Engineer: The target is TonB from Vibrio, an energy transducer that powers transport across the outer membrane, and our binder is an antibody Fv.

Target: SQGGGAQLAGSGGPTPLATFQPQMPRKAAKAGIEKGVVLLEFTVNARGAVGDIKVLKEQPRRLGLGRAARKTVSKWIFKPKLVDGKPVSSRLSQEIEFSTN

Starting Fv: VH: DVQLQESGPSLVKPSQTLSLTCSVTGDINGGYLWSWIRKFPGNRLEYMGYVFDSKSTGYNPSLKSRISITRDTSKNQYYLDLNSVTTEDTATYYCANQAYDYWGQGTLVTVSA VL: DIVLTQSPATLSVTPGNSVSLSCRASQSVKSWIHWYQQKSHESPRLLIKYANELASGIPSRFRGRGRGTRFRLSINSVETEDFGMYFCQQGYFGPLTFGGGTKLEIK

Co-folded model of the target and the binder:
Amino acid sequence: SQGGGAQLAGSGGPTPLATFQPQMPRKAAKAGIEKGVVLLEFTVNARGAVGDIKVLKEQPRRLGLGRAARKTVSKWIFKPKLVDGKPVSSRLSQEIEFSTN
Amino acid sequence: DVQLQESGPSLVKPSQTLSLTCSVTGDINGGYLWSWIRKFPGNRLEYMGYVFDSKSTGYNPSLKSRISITRDTSKNQYYLDLNSVTTEDTATYYCANQAYDYWGQGTLVTVSA
Amino acid sequence: DIVLTQSPATLSVTPGNSVSLSCRASQSVKSWIHWYQQKSHESPRLLIKYANELASGIPSRFRGRGRGTRFRLSINSVETEDFGMYFCQQGYFGPLTFGGGTKLEIK
């Protein structure tokens, strides 16, 4: 969310370079979950690496979605935010959607 | 200004390893993701993979672990190794940093007996 | 993998006329479509980033639009320097993929 002190990708903030969709965790799939969402907040540093990942919301809870989202996003790579042409560290908020298939 | 240059053999025999070097001159603010992309005869482009910060890699699954992309920090060079090549690997190979639209000129590699 | 389908495969046009090129994704890539131009014997060149943002140094006759699964590149009043290959690329999820390309050629 752009209103939570973090920026969305592509709005003057960091933009994706190498990102991957998460897989539905097996625990969630066995529980019959067809859709899930995790809201993450994380830092993209000046080199484009992701760190300091916090799970802000996880629905449904306790089925491994937050852990899976964190694991997936930790491997994402961004073009960092530029201020006056120079890369800077910045904070992003991103919803991570899970679905079967 | 930033310049990328591919180097390596133009002819490789089937079953051998194709090894290419990308030499980078200049400085790229915030851009440490280096990619290899190839163009086949018939103009199809394929993203092969990347190395980021000399530690993290991501590879196109279609290359089935035949691919390795590495970095030599002391030489400001990045490498592509593609194992067990066949004639289907004949292509023009580009090194690139797409975040800043930097591309090498491309090097044609022909795989032929 | 996300498949990008470009149409038409070849587009013939008289300089001065306008054209529109299509790129369709097999699943939503939101706005993370980039467009590249590649002329004979040259490396690809970025034209449009993030569906609608003109890359540095690219003339305003190029315009991108779209969201989700359907994207278009428009060229108003095609100039002779515009002939060549055009590729869309999704930058949303790996592996990053390119469309099959559209060849823009003189009619």

Where is the site?

Analyst: It spans the strand and loop at T15 to Q21, the turn at R47, and the strand holding I77 and K79. Numbering runs sequentially along each chain; binder residues are marked heavy or light, and the rest are the target's. All structures and effects on binding here are computational predictions, with nothing measured.

Engineer: What does heavy G58Y with light W32N do?

Analyst: Predicted affinity rises, making this the parent sequence. Heavy Y58 in CDR-H2 lays a ring against F20, where glycine offered nothing, while light N32 in CDR-L1 gives up tryptophan's packing on A9 and P16. The pose shifts, bringing light Y92 onto Q21. The aromatic contact may help, but neither swap is isolated.

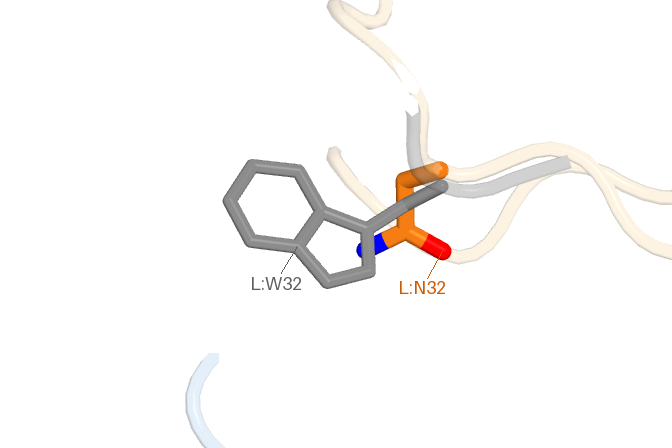
Light W32N, old binder overlaid on the new pose, with the old side chain gray, the new orange, and no target residue (otherwise blue) near enough to draw. In every panel, a dashed line is a polar contact in that particular model; the text counts only contacts that most of the models share.

Engineer: And heavy N29I/F52Y with light K30L?

Analyst: Predicted affinity falls sharply, and no reliable pose emerges. In the parent sequence, heavy N29 in CDR-H1 grazes K79, heavy F52 in CDR-H2 rests on G48 and I77, and light K30 in CDR-L1 forms a salt bridge with E97. The responsible swap is unclear.

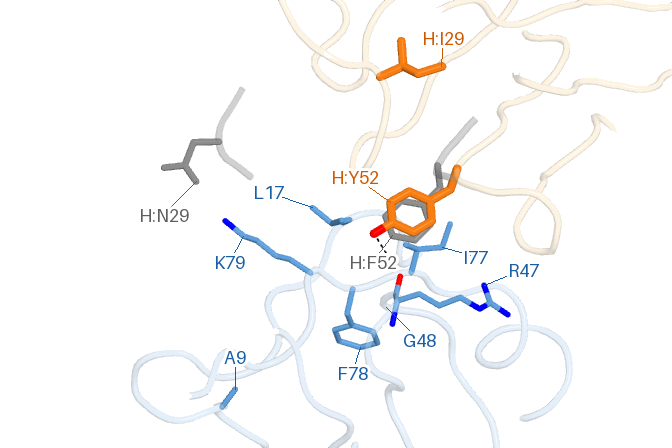
Heavy F52Y and N29I, with target R47, G48, I77 and K79.

Engineer: How about heavy T57I/A99E with light G94M?

Analyst: Predicted affinity rises, and all three swaps are kept. Light M94 in CDR-L3 packs against F20, which glycine only brushed. Heavy E99 in CDR-H3 just reaches Q2, and heavy 57 in CDR-H2 has no lasting contact either way. Methionine's hydrophobic surface is a plausible contributor, though the pose also moves and heavy Y58 leaves F20.

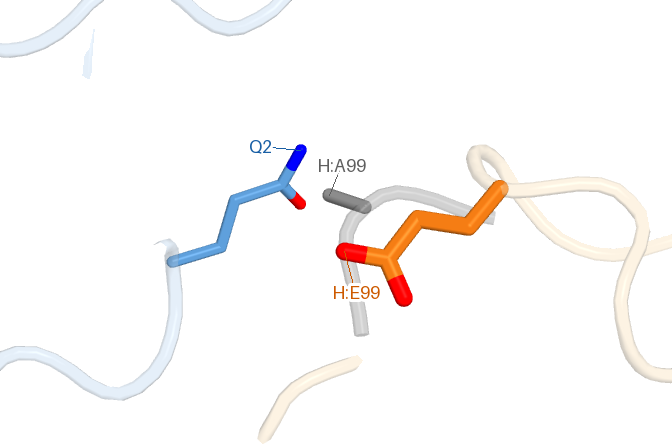
Heavy A99E, with target Q2.

Engineer: What about heavy Y32F/Y50I with light Y92V?

Analyst: There is a steep fall in predicted affinity, with no trustworthy pose. The replaced tyrosines all touch the target: heavy Y32 in CDR-H1 at L17 and K79, heavy Y50 in CDR-H2 at I77, and light Y92 in CDR-L3 at Q21. Losing rings or hydroxyls could matter at any of them.

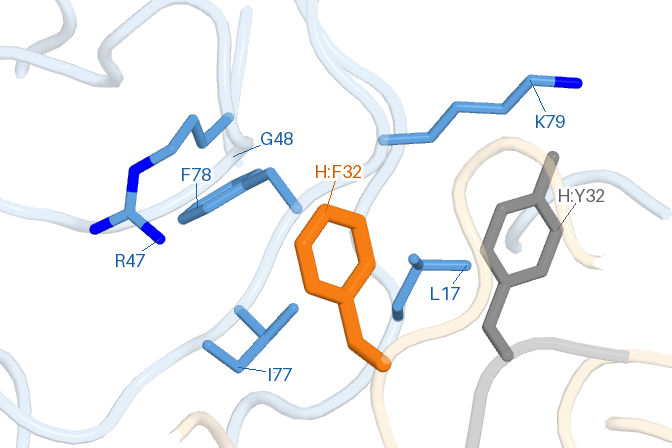
Heavy Y32F, with target L17, R47 and K79.

Engineer: And heavy F52Y/E99L with light K30L?

Analyst: Predicted affinity drops a long way. Heavy Y52 keeps the packing on L17 and I77 and adds a hydrogen bond to R47's backbone. Heavy L99 skims P16 and L17 instead of Q2, light L30 loses the E97 salt bridge, and the pose shifts. An added hydrogen bond is no guarantee of a gain.

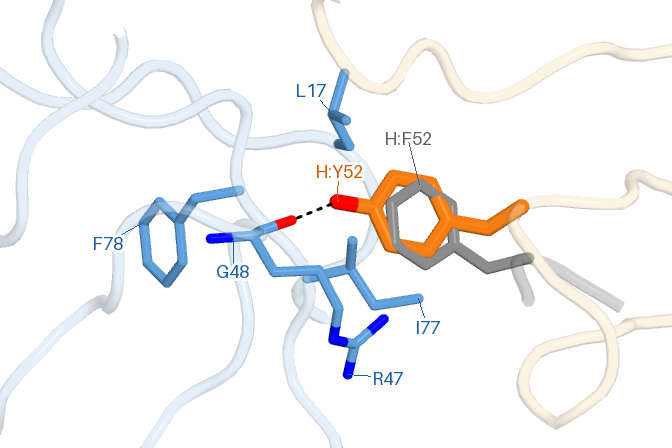
Heavy F52Y, with target L17, R47 and I77.

Engineer: What does heavy S56H do alone?

Analyst: Predicted affinity holds about level, so the parent sequence stays. Serine and histidine both lean on I77 from CDR-H2, and the larger ring finds no new partner.

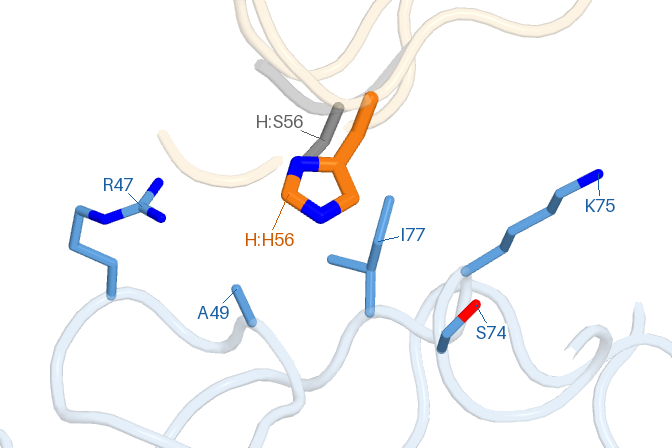
Heavy S56H, with target K75 and I77.

Engineer: How does light K30L/G91S fare?

Analyst: It brings a large fall in predicted affinity. The E97 salt bridge goes, and light S91 in CDR-L3 grazes F20, where glycine made no stable contact. The pose shifts. The loop may need glycine's flexibility, but the two swaps cannot be separated.

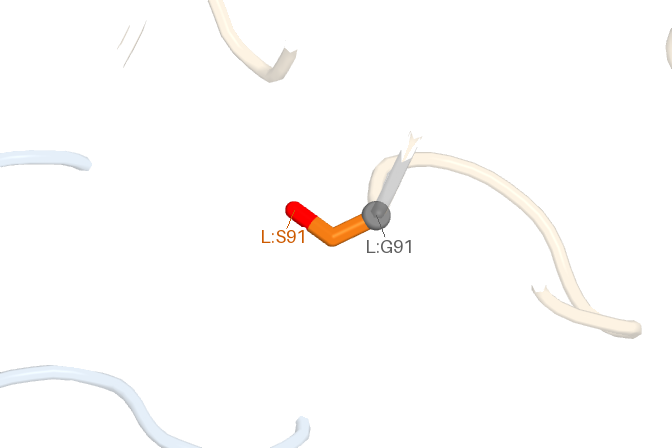
Light G91S, old binder overlaid on the new pose, with no target residue near enough to draw.

Engineer: And light K30L/F93N?

Analyst: Predicted affinity rises, and this variant becomes the parent sequence. In CDR-L3, light F93 lies along Q21, P22 and Q23; asparagine keeps the Q21 packing and hydrogen-bonds to its backbone, which suggests a small polar group suits this loop. The pose shifts, with heavy Y32 settling on R47 and heavy L33 on I77. Light L30 again loses E97, so that loss alone seems not to explain the earlier falls.

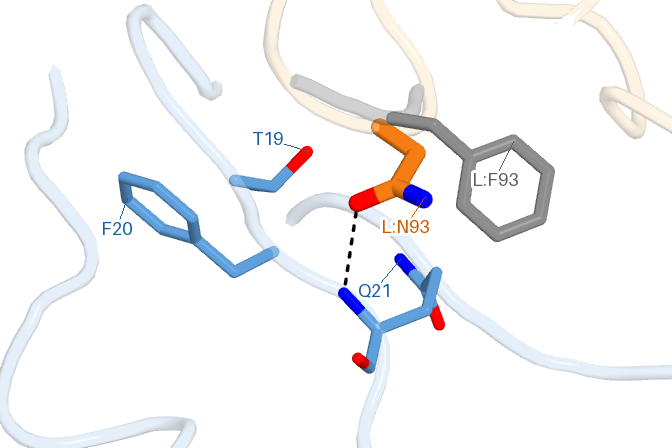
Light F93N, with target T19, F20 and Q21.

Engineer: What happens with light M94Y?

Analyst: Predicted affinity falls. Tyrosine still packs on A18 and F20, but the pose moves. Light 91, 92 and 94 lose their backbone hydrogen bonds to T19, and light Y50 loses its bond to P16. The rigid ring probably fits less well than flexible methionine, pushing the loop off the strand.

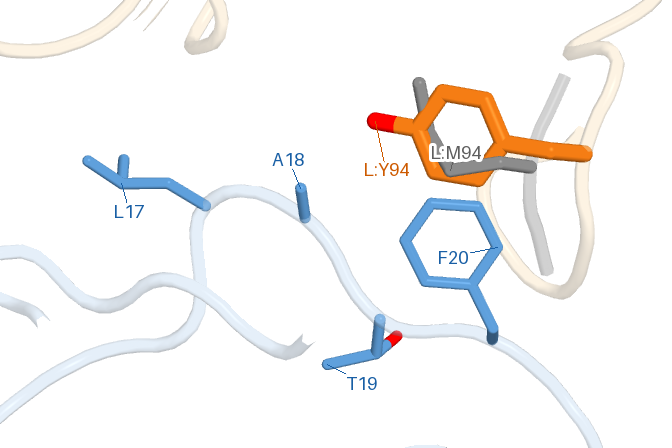
Light M94Y, with target A18, T19 and F20.

Engineer: And light Y92I?

Analyst: This swap lowers predicted affinity. Isoleucine retains the backbone hydrogen bond to T19 but loses tyrosine's packing and hydrogen bonds with Q21. A short, branched, nonpolar side chain appears a poor partner for that glutamine.

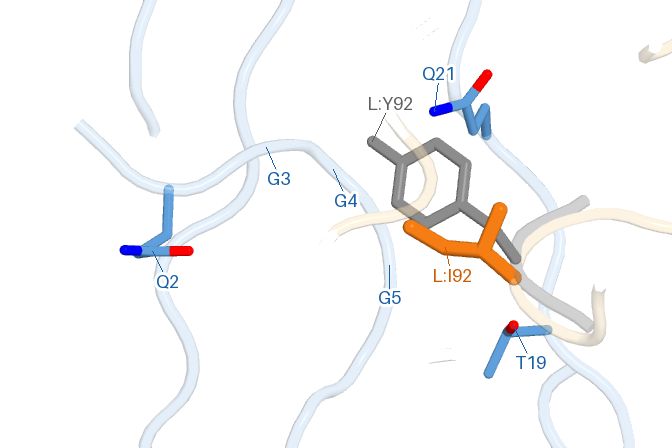
Light Y92I, with target G5, T19 and Q21.

Engineer: What about heavy Y58K with light E53P?

Analyst: Predicted affinity falls heavily, leaving no dependable pose. Heavy Y58 is back on F20 in the parent sequence, and lysine replaces that ring with a charge. Light E53 has no regular target contact, but proline could distort CDR-L2. Either might be the cause.

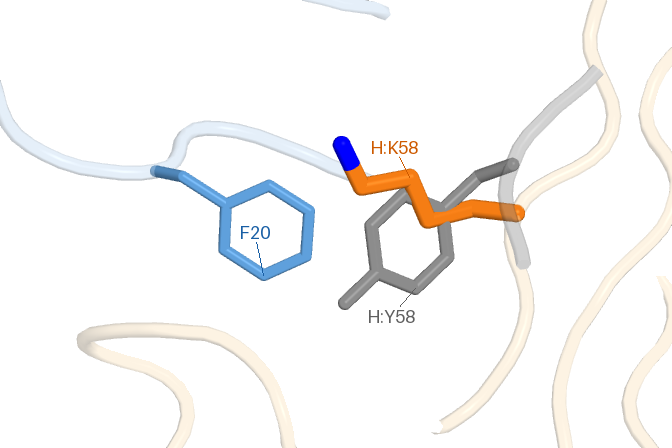
Heavy Y58K, with target F20.

Engineer: How about heavy Y32D/L33R?

Analyst: Predicted affinity plunges, and the pose is unresolved. These CDR-H1 residues normally pack on R47 and I77, respectively. Aspartate might seem a match for R47, but it removes the ring, while arginine puts a charge by hydrophobic I77. Lost packing is a plausible explanation.

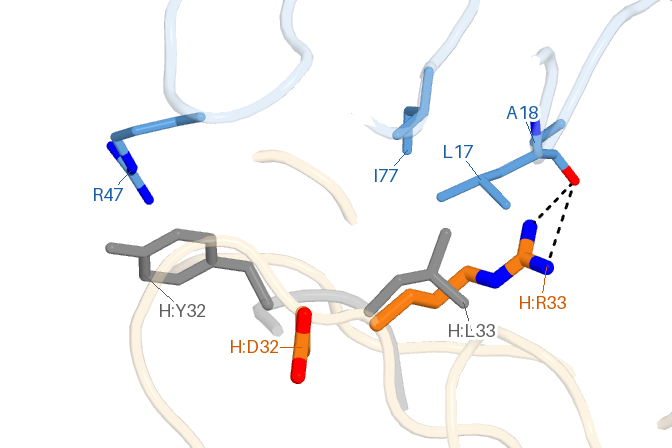
Heavy L33R and Y32D, with target R47 and I77.

Engineer: What does heavy E99L do by itself?

Analyst: The fall in predicted affinity is large. In the current pose, heavy E99 packs against K79 and forms a salt bridge with it. Leucine touches L17 instead, and heavy Y32 loses R47. The charge pair looks important here, and this swap may also have hurt the earlier variant containing it.

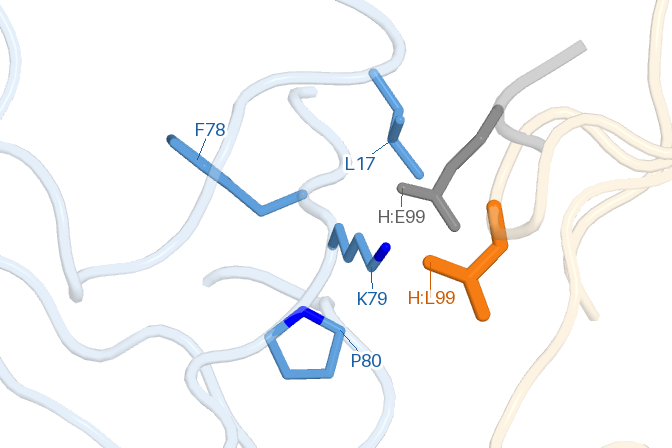
Heavy E99L, old binder overlaid on the new pose, with target L17 and K79.

Engineer: And heavy S56H on this parent sequence?

Analyst: Predicted affinity rises, and the swap is kept. Serine now only brushes I77, whereas histidine packs on both I77 and K75. The pose has moved since this swap made no difference, apparently leaving a gap the ring can fill.

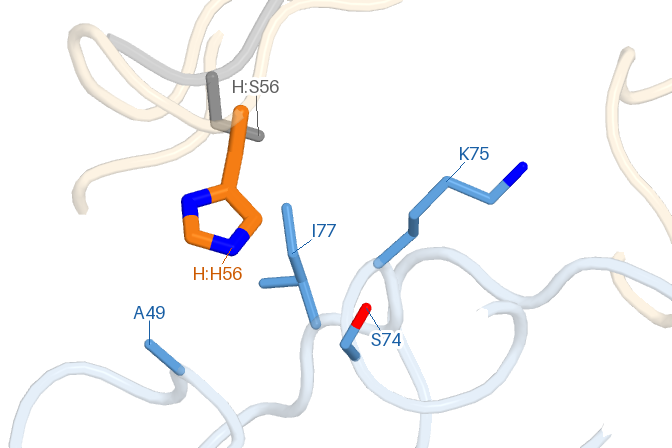
Heavy S56H, with target S74, K75 and I77.

Engineer: What about heavy L33F?

Analyst: Predicted affinity goes down. Phenylalanine keeps leucine's contact with I77 and also reaches L17 and A18. Crowding is possible, but the contacts don't explain the fall.

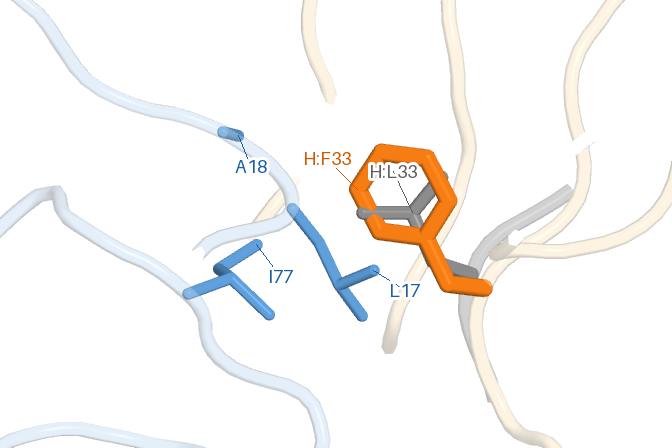
Heavy L33F, with target L17, A18 and I77.

Engineer: And light L54R/L96K?

Analyst: Predicted affinity is essentially unchanged, and neither swap is kept. Light 54 in CDR-L2 stays clear of the target. Light K96 in CDR-L3 gains a hydrogen bond to L17's backbone, but heavy F52 loses A49 and heavy H56 loses K75, perhaps cancelling the benefit.

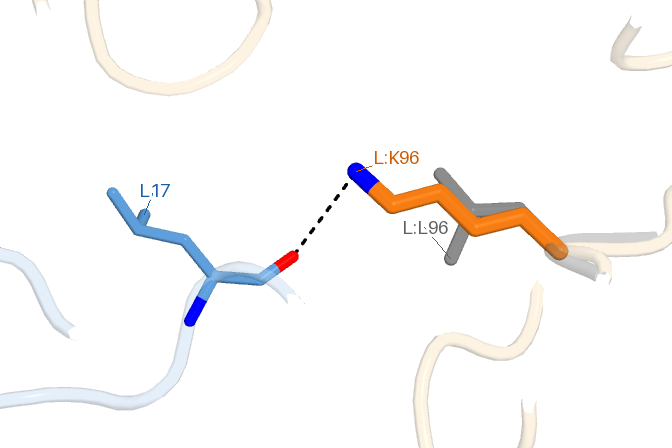
Light L96K, with target L17.

Engineer: Which design comes out best?

Analyst: The one carrying heavy S56H/T57I/G58Y/A99E and light K30L/W32N/F93N/G94M. Its predicted affinity is far above the start's, with a confidently modelled interface.

Final Fv: VH: DVQLQESGPSLVKPSQTLSLTCSVTGDINGGYLWSWIRKFPGNRLEYMGYVFDSKHIYYNPSLKSRISITRDTSKNQYYLDLNSVTTEDTATYYCANQEYDYWGQGTLVTVSA VL: DIVLTQSPATLSVTPGNSVSLSCRASQSVLSNIHWYQQKSHESPRLLIKYANELASGIPSRFRGRGRGTRFRLSINSVETEDFGMYFCQQGYNMPLTFGGGTKLEIK

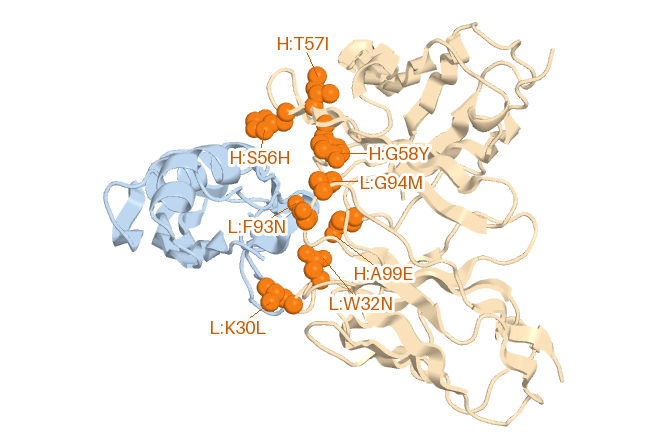
The final complex, target pale blue and binder pale orange, with changed side chains as orange spheres.

Engineer: So what does this target want?

Analyst: The predictions favor a CDR-L3 hydrogen-bonded along T19 to Q21, with tyrosine at light 92, flexible methionine at light 94, and probably asparagine at light 93. Around I77, they favor leucine at heavy 33 and histidine at heavy 56, beside the rings of heavy Y50 and F52. Heavy Y58 covers F20, and heavy Y32 rests on R47. Acids meet the basic residues: heavy E99 at K79, and heavy D53, never varied, at R47.

They disfavor leucine at heavy 99, isoleucine at light 92, and bulky rings at light 94 or heavy 33. Charges at the packing positions heavy 32, 33 and 58 also look risky, though those appear only in combined swaps.